# Substitutions in a minibinder against a Nitrosocosmicus DUF1428 protein

The starting design is a 68-residue, three-helix minibinder modelled against a DUF1428 domain-containing protein from Nitrosocosmicus.

Target sequence: MGLTMGKMILMDTAENDRREEGNYVEFVLYRIPKKNHEPMLQTVRRIIDIVAKEDVRFDCFGLIGSEDLPGFTNITKTMSANPGDEEIWINMVSYKGRQHRDEIVAKISNDKESQEIYGKLMSLITPGSGLTNGEFMRLNA

Starting binder: MNMMLYVLLKAYEQQGGFDKEGYKKMRMDTADELGYSEEEKEKYKKLIDKSAELMEKAYKEYMKRKKQ

Computed backbone of the complex, before any changes:
């Protein structure tokens, strides 16, 4: 069960911008030092504002707990996080489709302000922790 | 390649290449800004050094794919 650390971020996005559900979803999982919580939240809010203009939904979640259950792997251990001084966050980015994602990535990657903000985001992630990521298509079940 | 990494590698490309020492400095400056103790920064330095090597490898792969 994940903490919606983006509770303010998620509420602002959900209440202020009810974009159509996108079919192409990118997840990024990462570790951050607890000391970096507030700076990262501010950085993520800036990213949300930028991508919202491009019809991209950006949700951010923080882990609030995990358990050692028989037959399951505890996510804190899988990510090699130190629970005493690290947090685990998930960014979930939804695009209308693969073409939309490619267009927005190209646009954002050439924008100086966006380059600065993503540089700041990277600077706040635990160095060398690795990013776990994946691209998904929404499944209709 | 996820958007976060692509944006960073594109920025380095536009600057003329990956600046390993600049990357390490940027990470240490961030730690200074956030008030990390000297002990905390010493621990972080080893992680940053390893991270810089990973970023260099990522940049080389990024550039290789663009030339093929």
């Amino acid at each position: 069960m994940g903490l919606t650390m983006g509770k303010m971020i998620l509420m602002d996005t959900a209440e202020n911008d009810r974009r159509e559900e996108g079919n192409y979803v990118e997840f990024v999982l990462y570790r951050i030092p607890k000391k970096n919580h507030e700076p990262m939240l501010q950085t993520v809010r800036r990213i949300i504002d930028i991508v919202a203009k491009e019809d991209v939904r950006f949700d951010c979640f923080g882990l609030i707990g995990s358990e050692d259950l028989p037959g399951f792997t505890n996510i804190t251990k899988t990510m090699s996080a130190n629970p005493g001084d690290e947090e685990i966050w998930i960014n979930m980015v939804s695009y209308k489709g693969r073409q939309h994602r490619d267009e927005i990535v190209a646009k954002i990657s050439n924008d100086k302000e966006s380059q600065e903000i993503y540089g700041k985001l990277m600077s706040l992630i635990t160095p060398g922790s690795g990013l776990t990521n994946g691209e998904f298509m929404r499944l209709n079940a | 390649m996820n958007m976060m990494l692509y944006v960073l590698l594109k920025a380095y490309e536009q600057q003329g290449g990956f600046d390993k020492e600049g990357y390490k400095k940027m990470r240490m400056d961030t730690a200074d800004e956030l008030g990390y103790s000297e002990e905390e920064k010493e621990k972080y330095k080893k992680l940053i050094d390893k991270s810089a090597e990973l970023m260099e490898k990522a940049y080389k792969e990024y550039m290789k794919r663009k030339k093929q």

Helix 1 of the binder lies along the target's helical surface from Val105 to Met122. Helix 2 crosses target Ser123, and helix 3 gathers around target Pro127. Near the turn between those two helices, the binder also reaches target Lys35 and Asn36.

All structures and binding outcomes here are computed predictions, with no measurements behind them. Each variant is built on, and compared with, the best design so far, called the template.

## Alanine 11 to isoleucine, glutamate 33 to threonine, serine 51 to aspartate

With these substitutions, one in each helix, predicted binding appears diminished. Ile11 touches target Gln115 just as alanine does, and Asp51 stays against target Pro127 while adding a hydrogen bond to the Gly128 backbone. Thr33, short and neutral, loses glutamate's salt bridge to target Lys120. That is a plausible cost, but it cannot be separated from the other changes. The template stays.

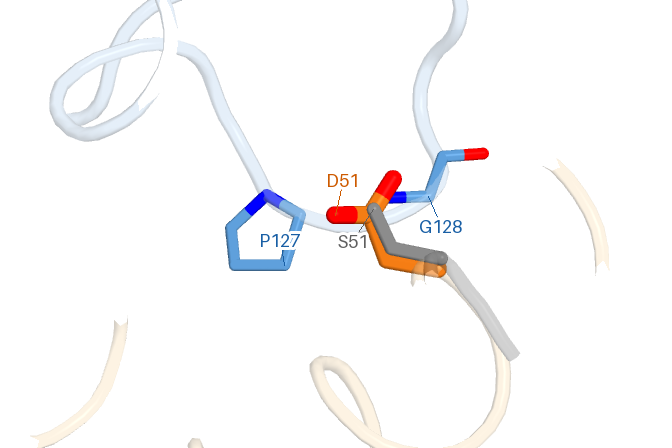
Serine 51 to aspartate beside target Pro127 and Gly128, with the old side chain gray, the new one orange and target residues blue. Here and below, any dashes link polar atoms that lie close in one sampled model; the discussion ignores those that don't recur across predictions.

## Serine 51 to threonine

Binding-wise, this helix 3 variant is predicted to be badly impaired. Thr51 hydrogen-bonds to the backbone of target Gly128 but gives up serine's contact with Pro127. The branched side chain may fit poorly against this target loop. As with aspartate, gaining a hydrogen bond does not deliver a better design, and serine stays.

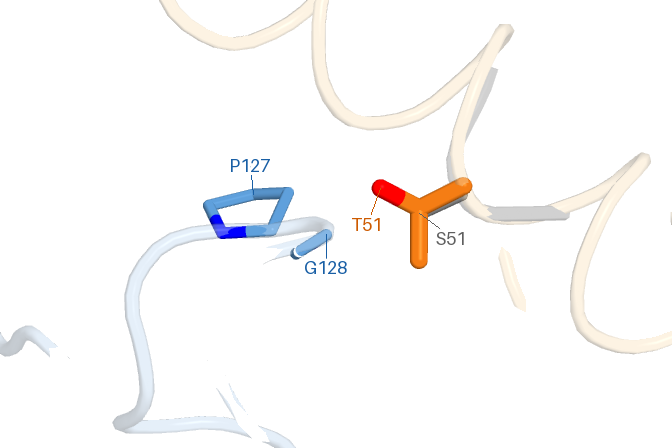
Serine 51 to threonine, with target Pro127 and Gly128.

## Valine 7 to isoleucine, leucine 8 to methionine, isoleucine 48 to methionine

The thing to know about this set is that it leaves the modelled interaction about where it is. On helix 1, Ile7 keeps valine's partners and adds target Ile108, while Met8 trades target Tyr118 for Gly119 and retains Met122. On helix 3, Met48 still rests on target Pro127. These sites seem to tolerate conservative hydrophobic exchanges, at least together, but none is carried forward.

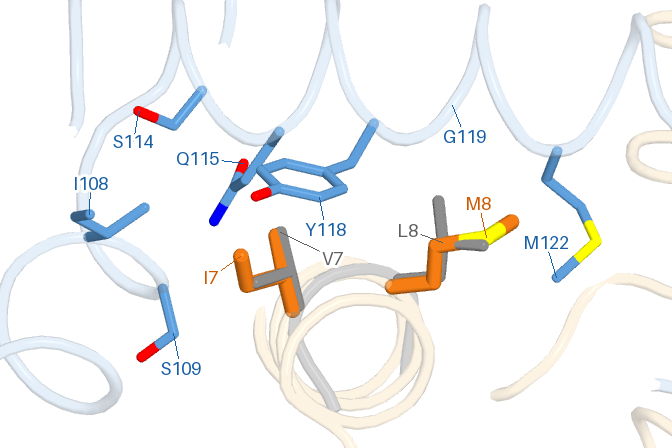
Valine 7 to isoleucine and leucine 8 to methionine, near target Ile108, Tyr118, Gly119 and Met122.

## Glutamine 14 to asparagine, tyrosine 36 to threonine, glutamate 40 to glutamine

According to the prediction, these substitutions make the binder worse at holding the target. The shorter Asn14 on helix 1 loses the hydrogen bonds to target Asn110 and Gln115. In the loop after helix 2, Thr36 hydrogen-bonds to target Lys35, replacing tyrosine's packing there and its bond to Asn36. Neutral Gln40 on helix 3 cannot keep the salt bridge to that lysine. Any of these losses could contribute, and the set is dropped.

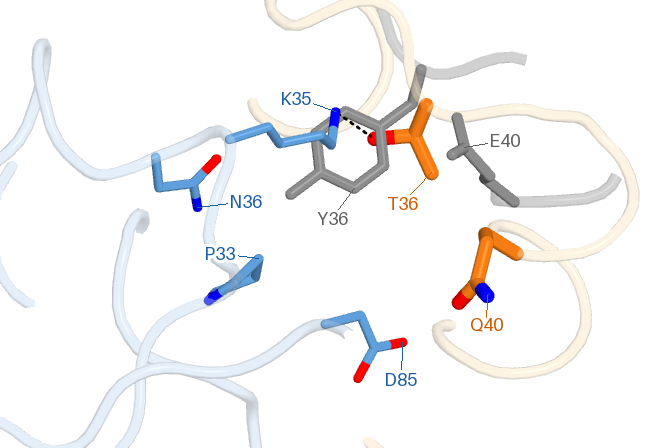
Tyrosine 36 to threonine and glutamate 40 to glutamine, with target Pro33, Lys35, Asn36 and Asp85.

## Arginine 27 to histidine

This helix 2 variant is predicted to engage the target far more strongly than the template does. His27 keeps arginine's packing against target Ser123 and Pro127, although the hydrogen bonds to the Ser123 and Ile125 backbone disappear. Nearby, binder Tyr23 now reaches target Met122, and binder Met26 reaches both Gly119 and Met122. A reasonable inference is that the compact ring lets helix 2 settle more snugly than the long, charged arginine allows. This variant becomes the template.

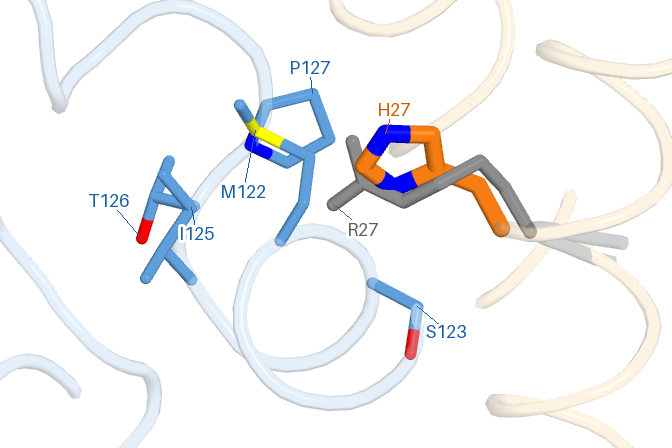
Arginine 27 to histidine, among target Met122, Ser123, Ile125 and Pro127.

## Tyrosine 23 to glutamate

The computed effect of this helix 2 substitution on binding is strongly negative. The tyrosine ring lies against target Met122, whereas glutamate finds no lasting partner. Binder Met4 also loses that methionine, and binder Met26 loses target Gly119. A carboxylate is probably a poor replacement for an aromatic ring beside this nonpolar patch, so Tyr23 stays.

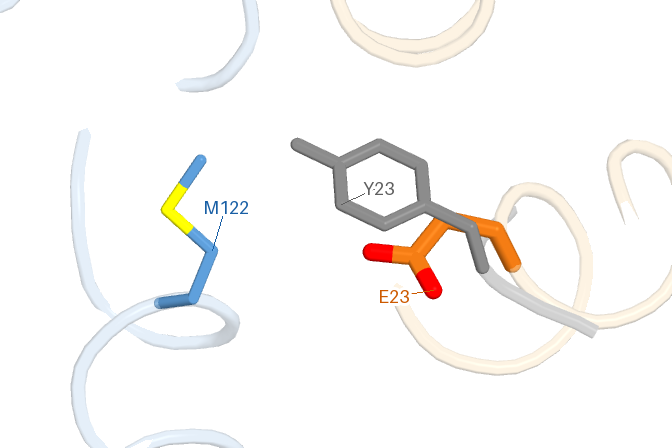
Tyrosine 23 to glutamate, next to target Met122.

## Leucine 8 to glutamate

With glutamate at this helix 1 position, predicted binding appears greatly diminished. Glu8 still touches target Met122 but loses Tyr118, and binder Tyr23 and Met26 both come away from Met122. The earlier Met8 variant also lacks the Tyr118 contact without an overall penalty, so the likelier problem is charge inside a hydrophobic cluster. The substitution is discarded.

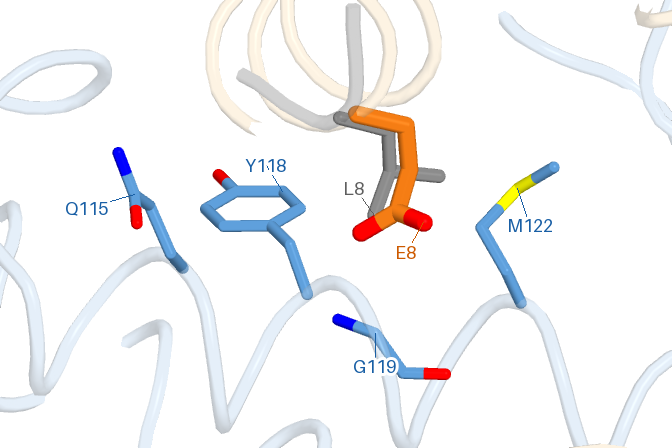
Leucine 8 to glutamate, with target Gln115, Tyr118, Gly119 and Met122.

## Valine 7 to alanine, tyrosine 36 to leucine, leucine 47 to methionine

In terms of modelled binding, this variant is severely impaired. In the current template, Val7 fits among target Ile108, Ser109, Gln115 and Tyr118, and alanine reaches only Ser109 and Tyr118. Leu36 loses the loop's hold on target Lys35 and Asn36, while Met47 on helix 3 shifts from target Pro127 to Thr126. With separate patches disturbed at once, no single substitution can take the blame, and none is kept.

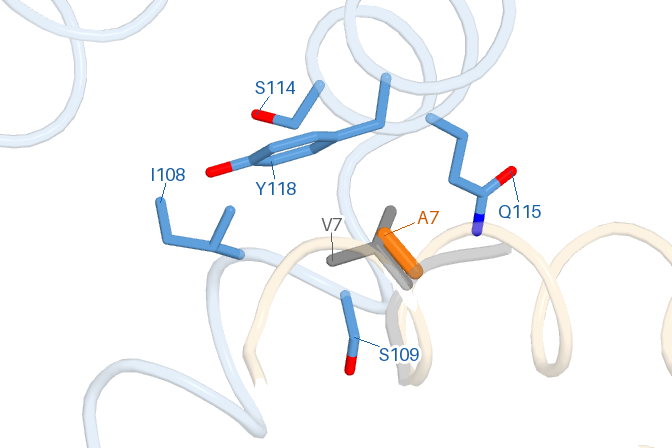
Valine 7 to alanine, surrounded by target Ile108, Ser109, Gln115 and Tyr118.

## Glutamine 14 to alanine

The main point about this substitution is that it sharply weakens the predicted interaction. The template's Gln14 hydrogen-bonds to target Asn110, Lys112 and Gln115, while alanine makes no persistent contact. Together with the asparagine variant, this suggests that the site needs both an amide and enough length to deliver it. Gln14 stays.

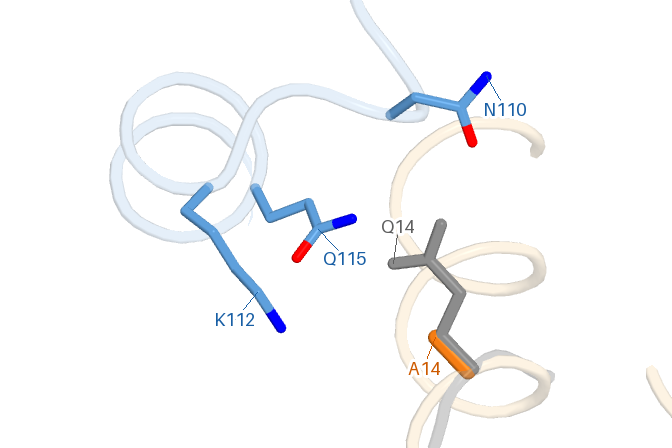
Glutamine 14 to alanine, facing target Asn110, Lys112 and Gln115.

## Methionine 26 to phenylalanine

By the prediction, phenylalanine at this helix 2 position makes the binder worse at holding the target. Phe26 retains target Gly119 and Ser123 but loses Met122, as do binder Met4 and Tyr23. The rigid ring may disrupt shared packing that a flexible methionine accommodates. The template is unchanged.

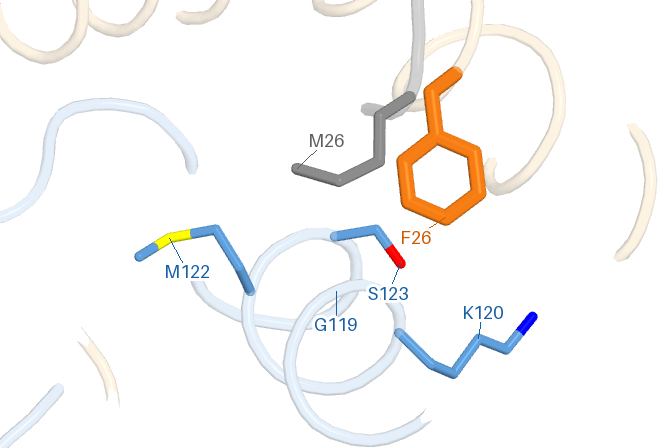
Methionine 26 to phenylalanine, with target Gly119, Lys120, Met122 and Ser123.

## Asparagine 2 to proline, tyrosine 6 to asparagine, leucine 8 to phenylalanine

This variant is expected to engage the target more strongly than the template does. Just before helix 1, the template's Asn2 touches target Val28, whereas Pro2 spreads across the strand residues Glu26, Val28 and Asn133. Proline may also steady the start of the helix. Asn6 keeps tyrosine's contact with target Val105 and turns its packing against Ser109 into a hydrogen bond. Phe8 retains target Met122 and trades Tyr118 for Gly119, whose lack of a side chain could leave room for a ring.

Some packing by binder Met3 and Met4 is lost, and the gain cannot be assigned to any one substitution. All three join His27 in the new template.

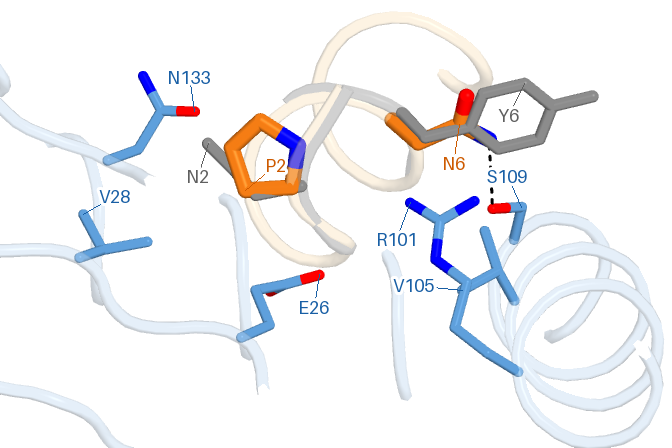
Asparagine 2 to proline and tyrosine 6 to asparagine, near target Glu26, Val28, Val105, Ser109 and Asn133.

## Valine 7 to alanine, histidine 27 to phenylalanine, threonine 30 to aspartate

The predicted effect of this combination is strongly negative. On helix 2, Phe27 adds target Met122 to histidine's partners, and Asp30 keeps target Ser123 while gaining a salt bridge to Lys120. Ala7, however, loses valine's packing and has only a backbone hydrogen bond to target Ser109. Both Ala7 variants fare very poorly, which points to an underfilled site, although neither isolates it. The template stays.

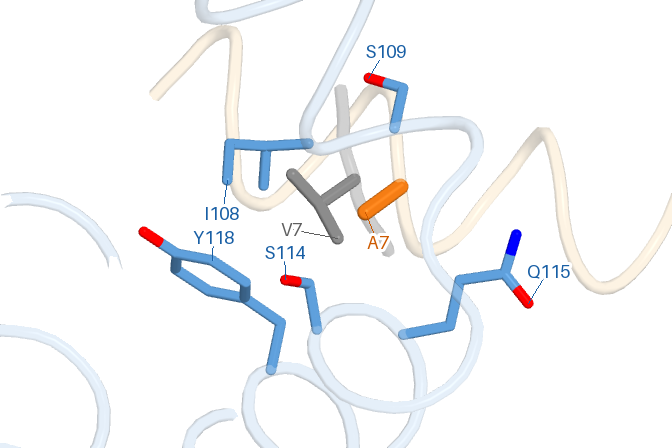
Valine 7 to alanine, beside target Ile108, Ser109, Gln115 and Tyr118.

## Leucine 9 to phenylalanine

With this helix 1 substitution, computed binding appears essentially unaffected. Neither side chain has a stable contact with the target, which may explain the tolerance. Elsewhere, binder Leu5 picks up target Met122 and Leu131, while binder Asn6 loses its hydrogen bond to Ser109. Leucine is retained.

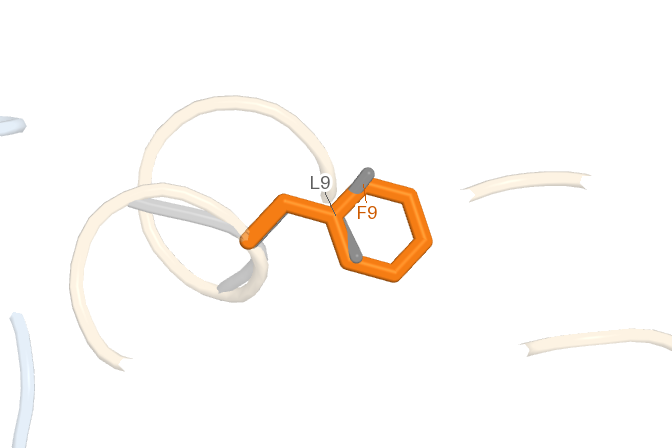
Leucine 9 to phenylalanine, with no target residue close enough to be drawn.

## Leucine 34 to lysine

Binding-wise, this helix 2 variant is predicted to be impaired. Leucine rests on target Pro39, whereas lysine moves against target Lys35, bringing like charges together. Binder Thr30 and Tyr36 lose their hydrogen bonds to target Ser123 and Asn36, respectively, and binder Glu33 loses its salt bridge to Lys120. Repulsion or lost nonpolar packing may unsettle this end of the helix, and Leu34 stays.

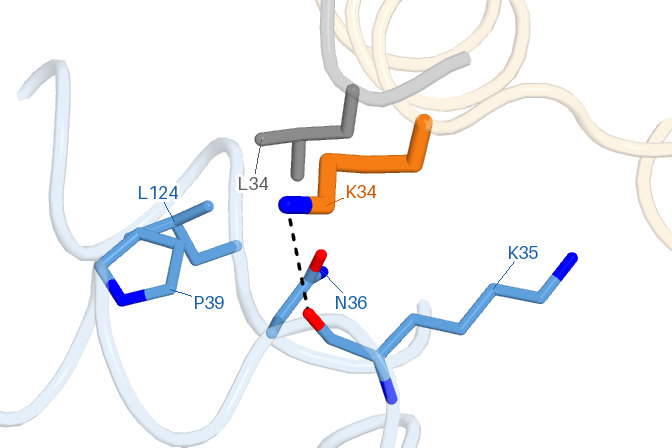
Leucine 34 to lysine, with target Lys35, Asn36, Pro39 and Leu124.

## Threonine 30 to isoleucine, tyrosine 36 to histidine, glutamate 40 to leucine

The thing to know here is that the predicted interaction weakens greatly. The variant cannot be placed reliably on the target, so its contacts offer no explanation. Chemically, Ile30 lacks the hydroxyl that bonds to target Ser123, Leu40 lacks the charge that pairs with target Lys35, and His36 is shorter than the tyrosine that reaches target Asn36. Losing those polar links together is a possible cause. The set is rejected.

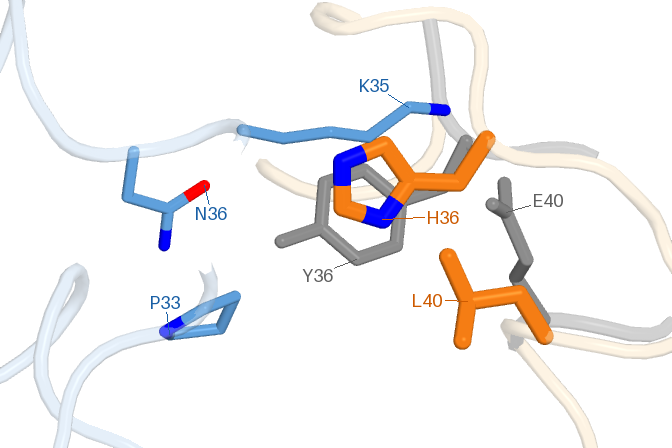
Tyrosine 36 to histidine and glutamate 40 to leucine, laid onto the template's pose near target Pro33, Lys35 and Asn36.

## Methionine 55 to phenylalanine

According to the prediction, this helix 3 substitution makes the binder no better or worse at holding the target. Methionine only grazes target Met122, while phenylalanine sits against it. Meanwhile, binder Ser51 loses the hydrogen bond it makes to the target Gly128 backbone in this template. The changes may offset each other, and Met55 stays.

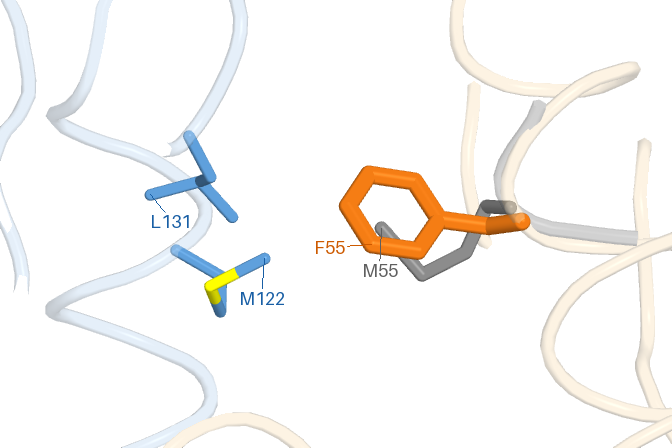
Methionine 55 to phenylalanine, near target Met122 and Leu131.

## The resulting design and what the target wants

The best design carries arginine 27 to histidine, asparagine 2 to proline, tyrosine 6 to asparagine and leucine 8 to phenylalanine. It is predicted to bind far better than the start, with a confidently modelled interface.

Final binder: MPMMLNVFLKAYEQQGGFDKEGYKKMHMDTADELGYSEEEKEKYKKLIDKSAELMEKAYKEYMKRKKQ

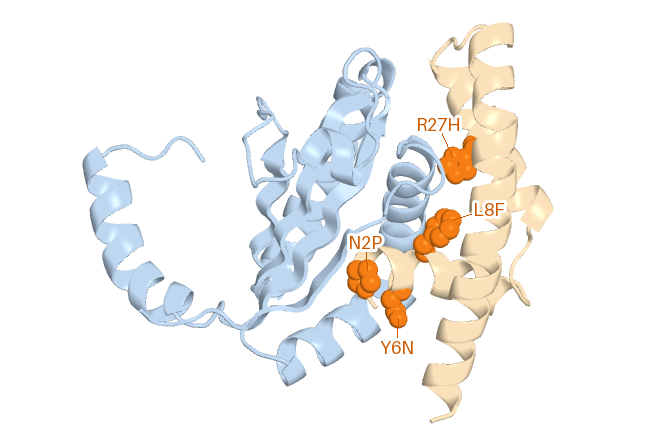
The whole final complex, with the target pale blue, the binder pale orange and side chains that differ from the start as orange spheres.

Along binder helix 1, the predictions favor valine or isoleucine at position 7 against target Ile108 and Tyr118, a hydrophobic residue at 8 against Met122, and glutamine at 14 for the polar patch around Asn110. Binder Pro2, Asn6 and Phe8 are supported as a group.

On helix 2, they favor histidine over arginine at 27, beside target Ser123 and Pro127. They also favor keeping binder Tyr23 and Met26, even though their contacts with target Met122 do not persist in the final model. On helix 3, the preferred arrangement keeps nonpolar Leu47 and Ile48 and a small Ser51 around target Pro127.

The predictions also favor binder Leu34 against target Pro39, and the polar links from binder Thr30, Glu33, Tyr36 and Glu40 to target Ser123, Lys120, Asn36 and Lys35, respectively, although those links are tested only in combinations. They argue against glutamate at binder positions 8 or 23, lysine at 34, shorter side chains at 14 and probably 7, phenylalanine at 26 and threonine at 51.